# Mutating a minibinder against a bacterial Fic-like C-terminal domain

The target is a bacterial protein, the filamentation induced by cAMP protein Fic-like C-terminal domain-containing protein.

Target sequence: MILEIIRDSLKKVTLVARSTVQDSDQVSDQDKTPTERLLSVLGNDTLSAAELMERLGLSHRPTFRKNYLNPALEQNLIERTIPDKPNSKNQKYRKRK

Starting binder sequence: SFMIRMLMSRFDYIYNQLDDMKATLDDLIDELKKEGSGEAKKLAKEYKKMIKEIDDIQEEIDNIFAVLEALAQ

Computed backbone of the complex, before any changes:
Amino acid sequence: MILEIIRDSLKKVTLVARSTVQDSDQVSDQDKTPTERLLSVLGNDTLSAAELMERLGLSHRPTFRKNYLNPALEQNLIERTIPDKPNSKNQKYRKRK
Amino acid sequence: SFMIRMLMSRFDYIYNQLDDMKATLDDLIDELKKEGSGEAKKLAKEYKKMIKEIDDIQEEIDNIFAVLEALAQ
């Protein structure tokens, strides 16, 4: 109940914010996609989200999770070390074979 | 600008607090699975529902963040 109200209120904030954003042509630099960058900084290590963010130069967890972590997990490129507790504070990530 | 980056920090903080709540809920669910009683299963189901509600909030924060990043350009 209360969490649904919060979610719905945030949707209104998103709509107002989007109405202020104008079209822009983005010329992204990059030869690498976010998942390629994540795999590059991960290497053969087993790292926490914070360690991955540091190597990627990211300061905000929403950006890291939406653009880097979740896509890599969905594509089965990396795996969790504690899969039965997806939200564990001790969670780390490593490349899948 | 400065104000947009301040909002990004505040939403990032909220996002991190929600992660901490989900971590606690995962630990509680794990303990309830070990008990295995009917009452434990019912409570574990309620905690899983709370995690899904928190996930929905975080998804909306993701959407807000994308807009704020565009405005910060």

All structures and binding outcomes here are computational estimates, and none has been measured.

## I51F

Does I51F give the target a stronger partner than the incumbent, the best design so far?

Prediction: No, a far weaker one. Binder Ile51, in helix 2, only grazes target Asn87, and the phenylalanine mutant has no reliable pose. The bulkier ring may disturb the binder's own packing, but so faint a contact cannot explain the loss.

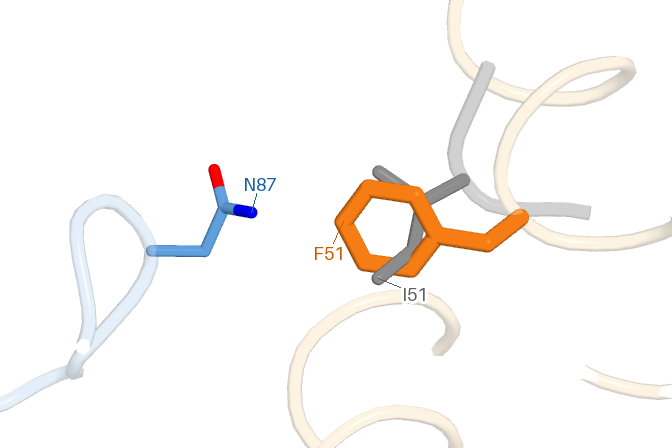
I51F near target Asn87, with the old side chain gray, the new one orange and target residues blue. Here and below, any dashes link polar atoms that lie close in one sampled model; the text counts only contacts that most of the models share.

## Q73G

Where does the Q73G mutant land relative to the incumbent?

Prediction: Far below it. The binder's terminal Gln73 brushes target Gln26, while glycine makes no lasting contact. Binder Asn16 also stops packing against target Arg61, though neither change clearly accounts for so large a drop.

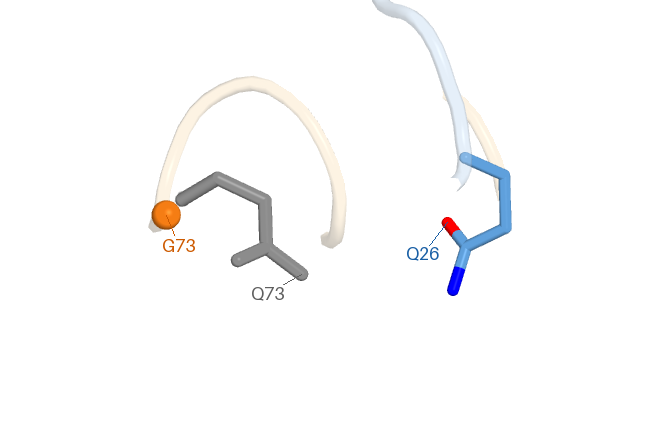
Q73G beside target Gln26.

## Y15K, D30S and D56E

Is the Y15K, D30S, D56E mutant a stronger binder than the incumbent, or a weaker one?

Prediction: A much weaker one, with no dependable pose. In the incumbent, binder Tyr15 lies against target Arg61, Pro62 and Arg65 and hydrogen-bonds to Arg65. Binder Asp30 and Asp56 form salt bridges with target Lys85 and Arg7, respectively. A lysine among arginines could be repelled, and serine cannot form a salt bridge, but no mutation is tested alone.

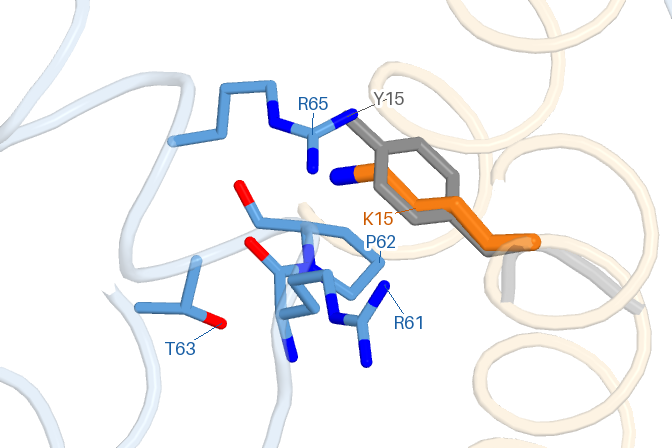
Y15K, laid onto the earlier design's pose, with target Arg61, Pro62, Thr63 and Arg65.

## Q58L

Does Q58L make the binder–target association less stable?

Prediction: Yes, far less stable. Binder Gln58, in helix 2, makes only glancing contact with target Arg65, yet the leucine mutant cannot be placed with confidence. A polar side chain may suit this charged neighborhood better, though the contacts leave the cause open.

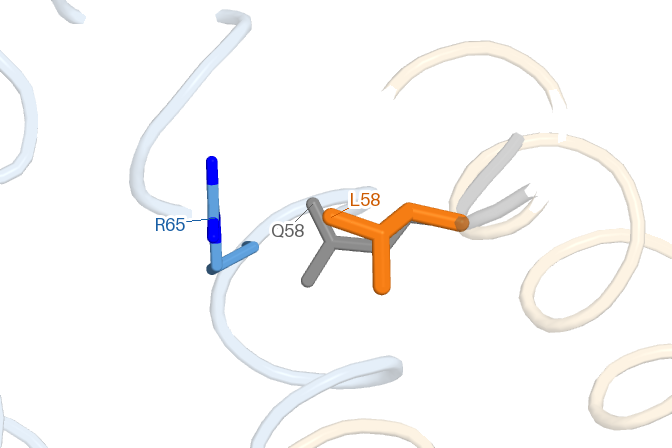
Q58L near target Arg65.

## N16V

How does N16V look for binding?

Prediction: Promising; binding improves. In helix 1, binder Asn16 packs against target Arg61 and hydrogen-bonds to it. Valine keeps only the packing, and binder Asp30 stops packing against target Lys85. Nonpolar contact with the arginine's hydrocarbon stem may be worth more here than the hydrogen bond. N16V is carried forward.

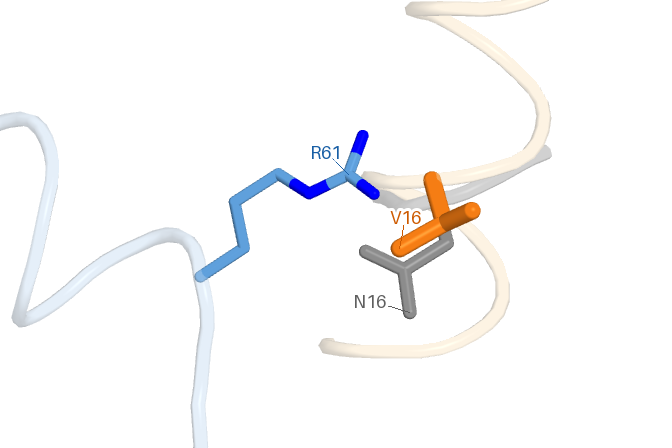
N16V against target Arg61.

## V67Y

Does V67Y give the target a stronger partner than the incumbent?

Prediction: No, an equivalent one. Binder Val67 rests on target Ala17, while tyrosine also reaches Thr14, Arg18 and Val21 along that target helix. Elsewhere, binder Lys22 and Asn63 gain hydrogen bonds to target Asn87 and Lys66, respectively. The ring fits, but more contact brings no clear benefit, so Val67 stays.

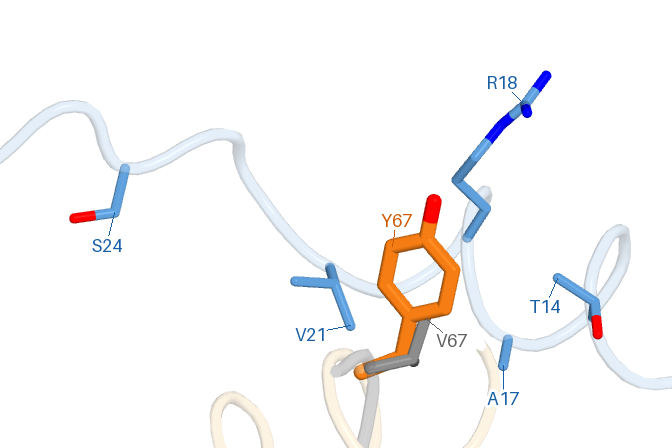
V67Y with target Thr14, Ala17, Arg18 and Val21.

## R5E

Where does the R5E mutant land relative to the incumbent?

Prediction: Above it. Neither arginine nor glutamate at this helix 1 position holds a contact with the target, although binder Asp30 regains its packing against target Lys85. The target's binding face is rich in arginine and lysine, so a more negative binder may benefit at a distance. R5E joins N16V in the incumbent.

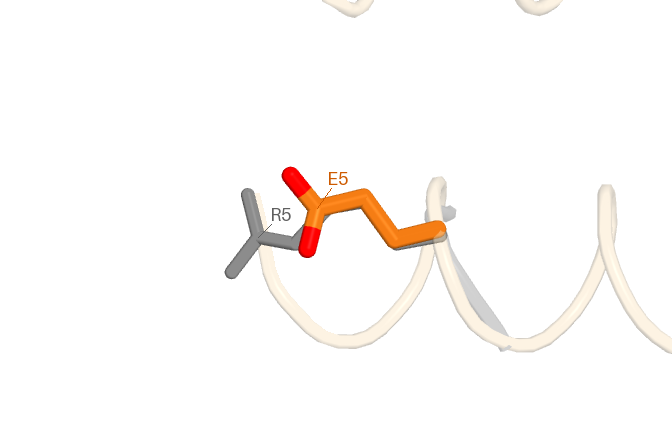
R5E, with the old binder laid onto the new pose and no target residue close enough to draw.

## D12N, D26E and D62E

Which better describes the D12N, D26E, D62E mutant: a stronger binder than the incumbent, or a weaker one?

Prediction: A stronger binder. Binder Asn12 keeps the aspartate's packing on target His60 and Pro62 and its hydrogen bond to the Arg61 backbone. The longer binder Glu26 retains hydrogen bonds to target Asn87, adds one to the Ser88 backbone and packs against Lys85. Binder Glu62 extends its packing from target Lys66 to Pro62.

Binder Tyr15 also regains its hydrogen bond to target Arg65, and binder Ile61 meets target Pro62. The glutamates' extra reach may help, but the credit cannot be divided from this mutant. All three mutations are kept.

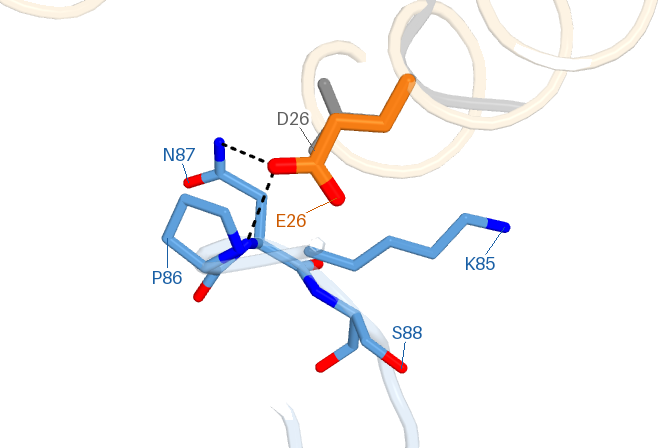
D26E, with the old binder laid onto the new pose, beside target Lys85, Pro86, Asn87 and Ser88.

## E26L, E53F and E69M

Do E26L, E53F and E69M together make the association less stable?

Prediction: Yes, much less stable. Binder Leu26 still packs against target Lys85 but cannot hydrogen-bond to Asn87 or Ser88, and binder Lys22 and Asp27 lose their polar links to that loop. Binder Met69 gives up the glutamate's hydrogen bond and packing with target Thr63. Binder Phe53 keeps contact with target Leu3 and removes a like-charge pairing with Glu4, but the polar losses probably outweigh any relief.

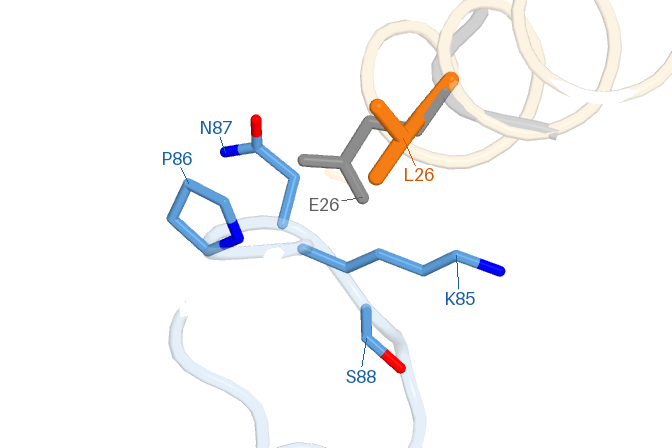
E26L beside target Lys85, Pro86, Asn87 and Ser88.

## N12Y, Y15R and I57F

How does the combination of N12Y, Y15R and I57F look for binding?

Prediction: Very poor; binding deteriorates sharply, and no trustworthy pose emerges. In the incumbent, binder Asn12 and Tyr15 grip the target around Arg61 and Pro62, while binder Ile57 nestles against target Leu3, Ile6 and Arg7. The new rings could crowd these sites, and the new arginine could repel the target's own. Any of them might be responsible.

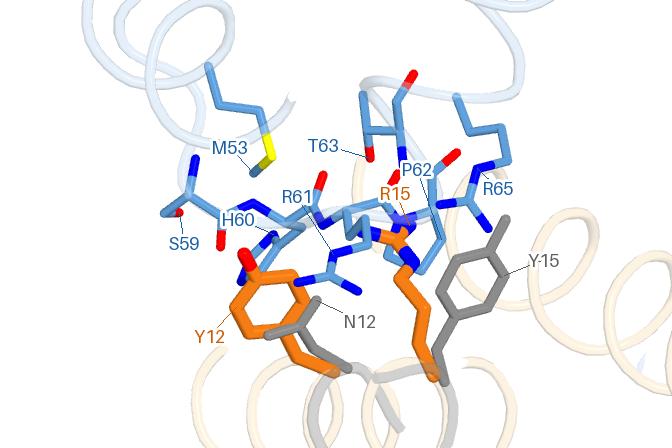
N12Y and Y15R, laid onto the earlier design's pose, with target His60, Arg61, Pro62 and Arg65.

## E62D

Does reverting with E62D give the target a stronger partner than the incumbent?

Prediction: No, an equivalent one. The shorter binder Asp62 keeps target Lys66 but no longer reaches Pro62, and neighboring binder Ile61 and Asn63 lose contacts too. This suggests that the earlier triple mutant's gain owes more to D12N, D26E or both. Glu62 stays.

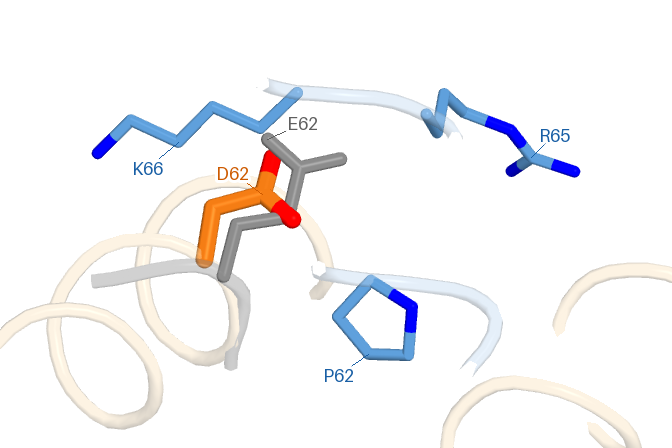
E62D with target Pro62, Arg65 and Lys66.

## E26A, E62Y and E69L

Where does the E26A, E62Y, E69L mutant land relative to the incumbent?

Prediction: Below it. Binder Ala26 and Leu69 merely skim target Asn87 and Thr63, respectively, without the glutamates' hydrogen bonds. Binder Tyr62 adds packing on target Thr63 and a hydrogen bond to Asn67. A salt bridge forms between binder Glu59 and target Lys66, while that between binder Asp56 and target Arg7 breaks. The new contacts apparently fail to repay the lost ones.

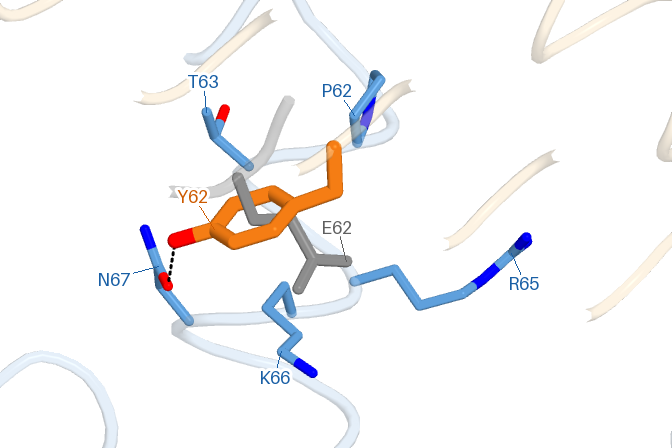
E62Y with target Pro62, Thr63, Lys66 and Asn67.

## E62Q

Is the E62Q mutant a stronger binder than the incumbent, or a weaker one?

Prediction: Neither; it binds equivalently. Binder Gln62 packs against target Pro62 and Lys66 just as glutamate does. Negative charge therefore seems dispensable here, even beside a lysine. The incumbent is unchanged.

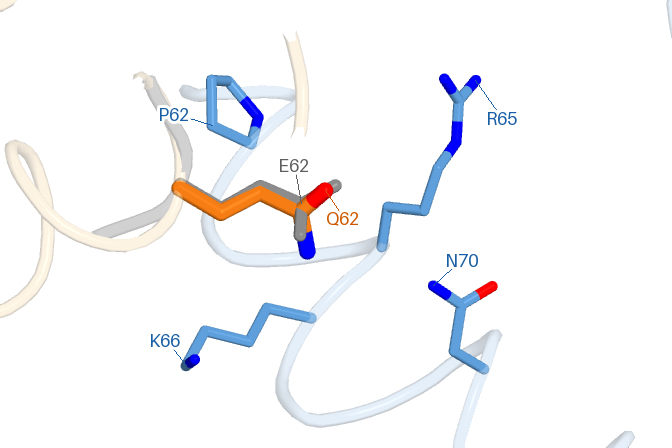
E62Q with target Pro62, Arg65 and Lys66.

## Y15P, N63I and L71I

Do Y15P, N63I and L71I together make the association less stable?

Prediction: Yes, far less stable. Binder Pro15 still touches target Arg61 and Pro62 but loses Arg65, and proline tends to disrupt a helix. Binder Ile63 trades a hydrogen bond to target Lys66 for packing on Thr14 and Arg18, while binder Ile71 loses the leucine's contact with target Val21.

Binder Glu62 gains a salt bridge to target Arg65, but binder Glu53 and Asp56 let go of target Leu3 and Arg7. The interface seems to shift, and proline is only one possible cause.

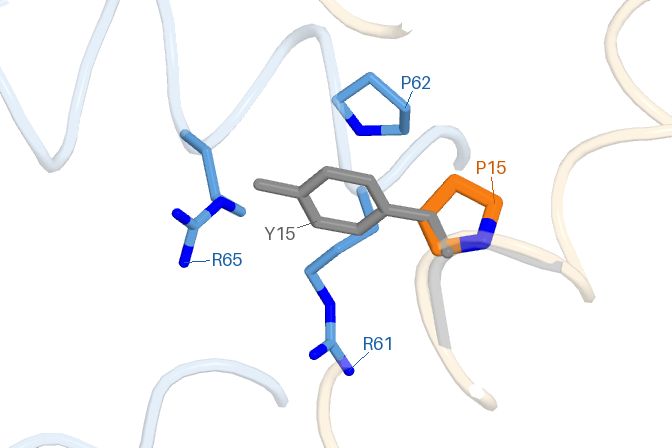
Y15P with target Arg61, Pro62 and Arg65.

## F11I, D19E and E69W

How do F11I, D19E and E69W together look for binding?

Prediction: Poor; binding deteriorates. Binder Asp19 forms salt bridges to both target Arg61 and Arg65, whereas glutamate keeps only Arg61. Binder Trp69 leaves target Thr63 and just brushes Gln26, and binder Ile11 loses the phenylalanine's faint touch on target Leu10. The lost polar links are plausible causes, though neither is isolated.

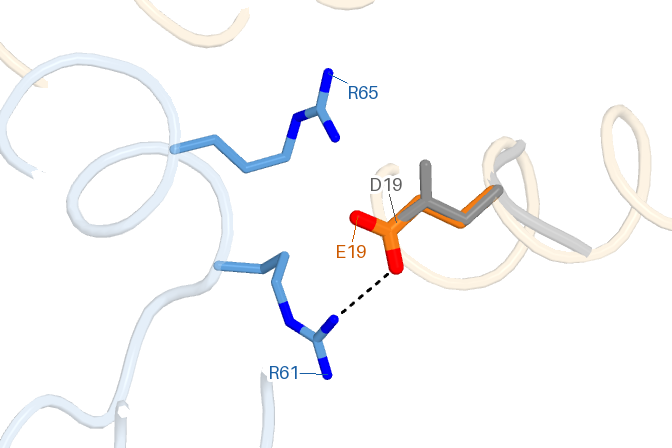
D19E with target Arg61 and Arg65.

## Q73M

Does Q73M give the target a stronger partner than the incumbent?

Prediction: No, an equivalent one. Binder Gln73 now has no persistent target contact, and methionine only grazes target Asp25. The terminus accepts another long side chain, although glycine fared badly in the starting design. Gln73 stays.

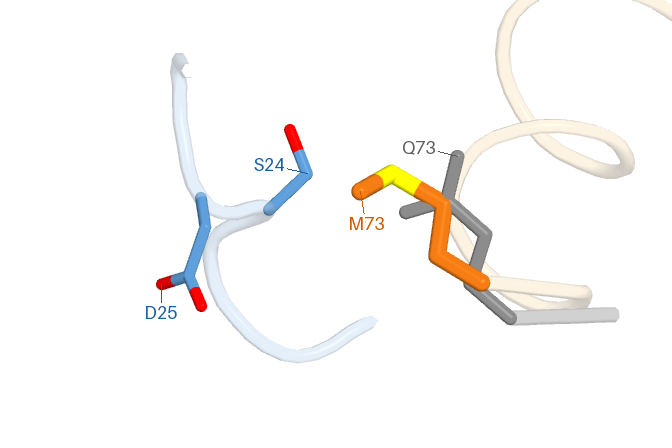
Q73M near target Ser24 and Asp25.

## M50K

Where does the M50K mutant land relative to the incumbent?

Prediction: On par. Methionine and lysine at binder position 50 both lightly touch target Leu3, and the mutant gains packing between binder Ile64 and target Thr14. This helix 2 position is probably peripheral enough to tolerate a charge. Met50 stays.

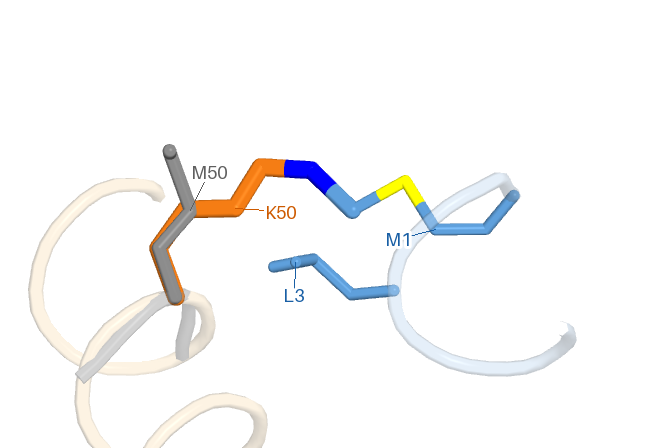
M50K near target Met1 and Leu3.

## A23G, E26R and E60D

Is the A23G, E26R, E60D mutant a stronger binder than the incumbent, or a weaker one?

Prediction: A much weaker one. Binder Arg26 touches target Pro86 and hydrogen-bonds to Asn87, but loses the glutamate's backbone hydrogen bonds. Binder Asp27 and Asp30 lose their salt bridges to target Lys85, perhaps because the arginine repels it.

Binder Gly23 loses a slight contact with target Lys89 and may loosen helix 1. Binder Asp60 keeps target Leu10 and Lys11 and adds a salt bridge to Arg7, which does not rescue the combination.

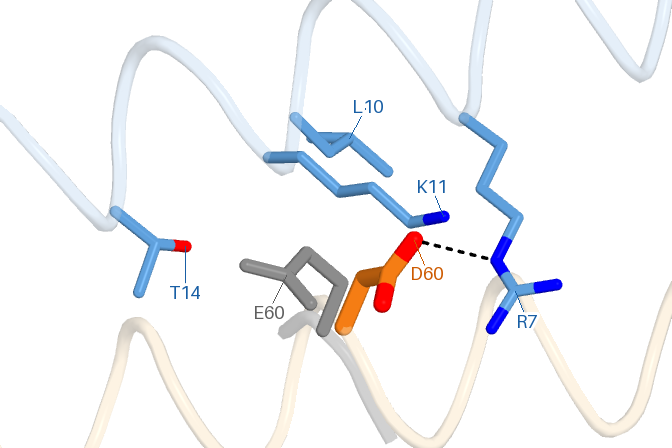
E60D with target Arg7, Leu10, Lys11 and Thr14.

## The resulting design

The best design overall carries R5E, D12N, N16V, D26E and D62E. It is predicted to bind far better than the starting design, with a confidently modelled interface.

Final binder sequence: SFMIEMLMSRFNYIYVQLDDMKATLEDLIDELKKEGSGEAKKLAKEYKKMIKEIDDIQEEIENIFAVLEALAQ

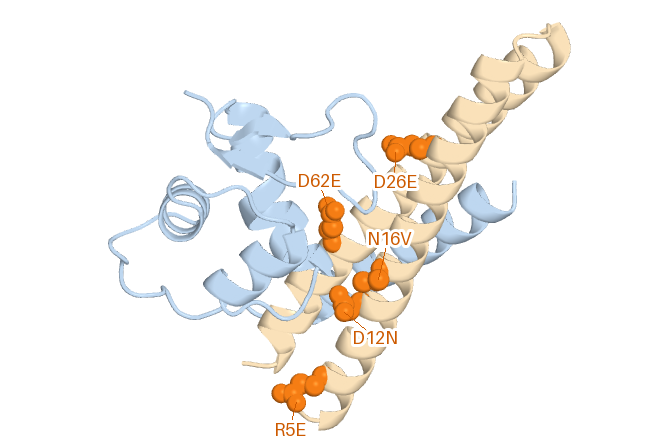
The final complex, with the target pale blue, the binder pale orange and side chains that differ from the start as orange spheres.

## What this target wants from a binder

Along helix 1, the predictions favor complementing the target's stretch from His60 to Arg65. Binder Met8 and Asn12 meet His60, Tyr15 supplies a ring and a hydrogen bond, Val16 gives nonpolar packing against Arg61, and Asp19 bridges both arginines. Farther along, they favor acidic binder residues: Glu26 hydrogen-bonds to target Asn87 and Ser88, while Asp27 and Asp30 pair with target Lys85. Away from direct contact, glutamate is preferred to arginine at binder position 5.

Along helix 2, the modelled interface uses hydrophobic binder Ile57, Ile64, Val67 and Leu71 against the target helix from Leu3 to Arg18 and the adjoining Val21. Binder Ile61 and Phe65 cover target Pro62. Polar support comes from binder Asp56 with target Arg7 and binder Glu69 with target Thr63. Binder positions 50, 62 and 67 allow some variation.

The predictions argue against replacing binder Tyr15, Glu26 or Glu69, particularly with positive charge at 15 or 26 or with nonpolar residues at 26 or 69, though that evidence comes entirely from combined mutations. I51F, Q58L and Q73G are each strongly disfavored alone, so a residue with little target contact is not necessarily free to change.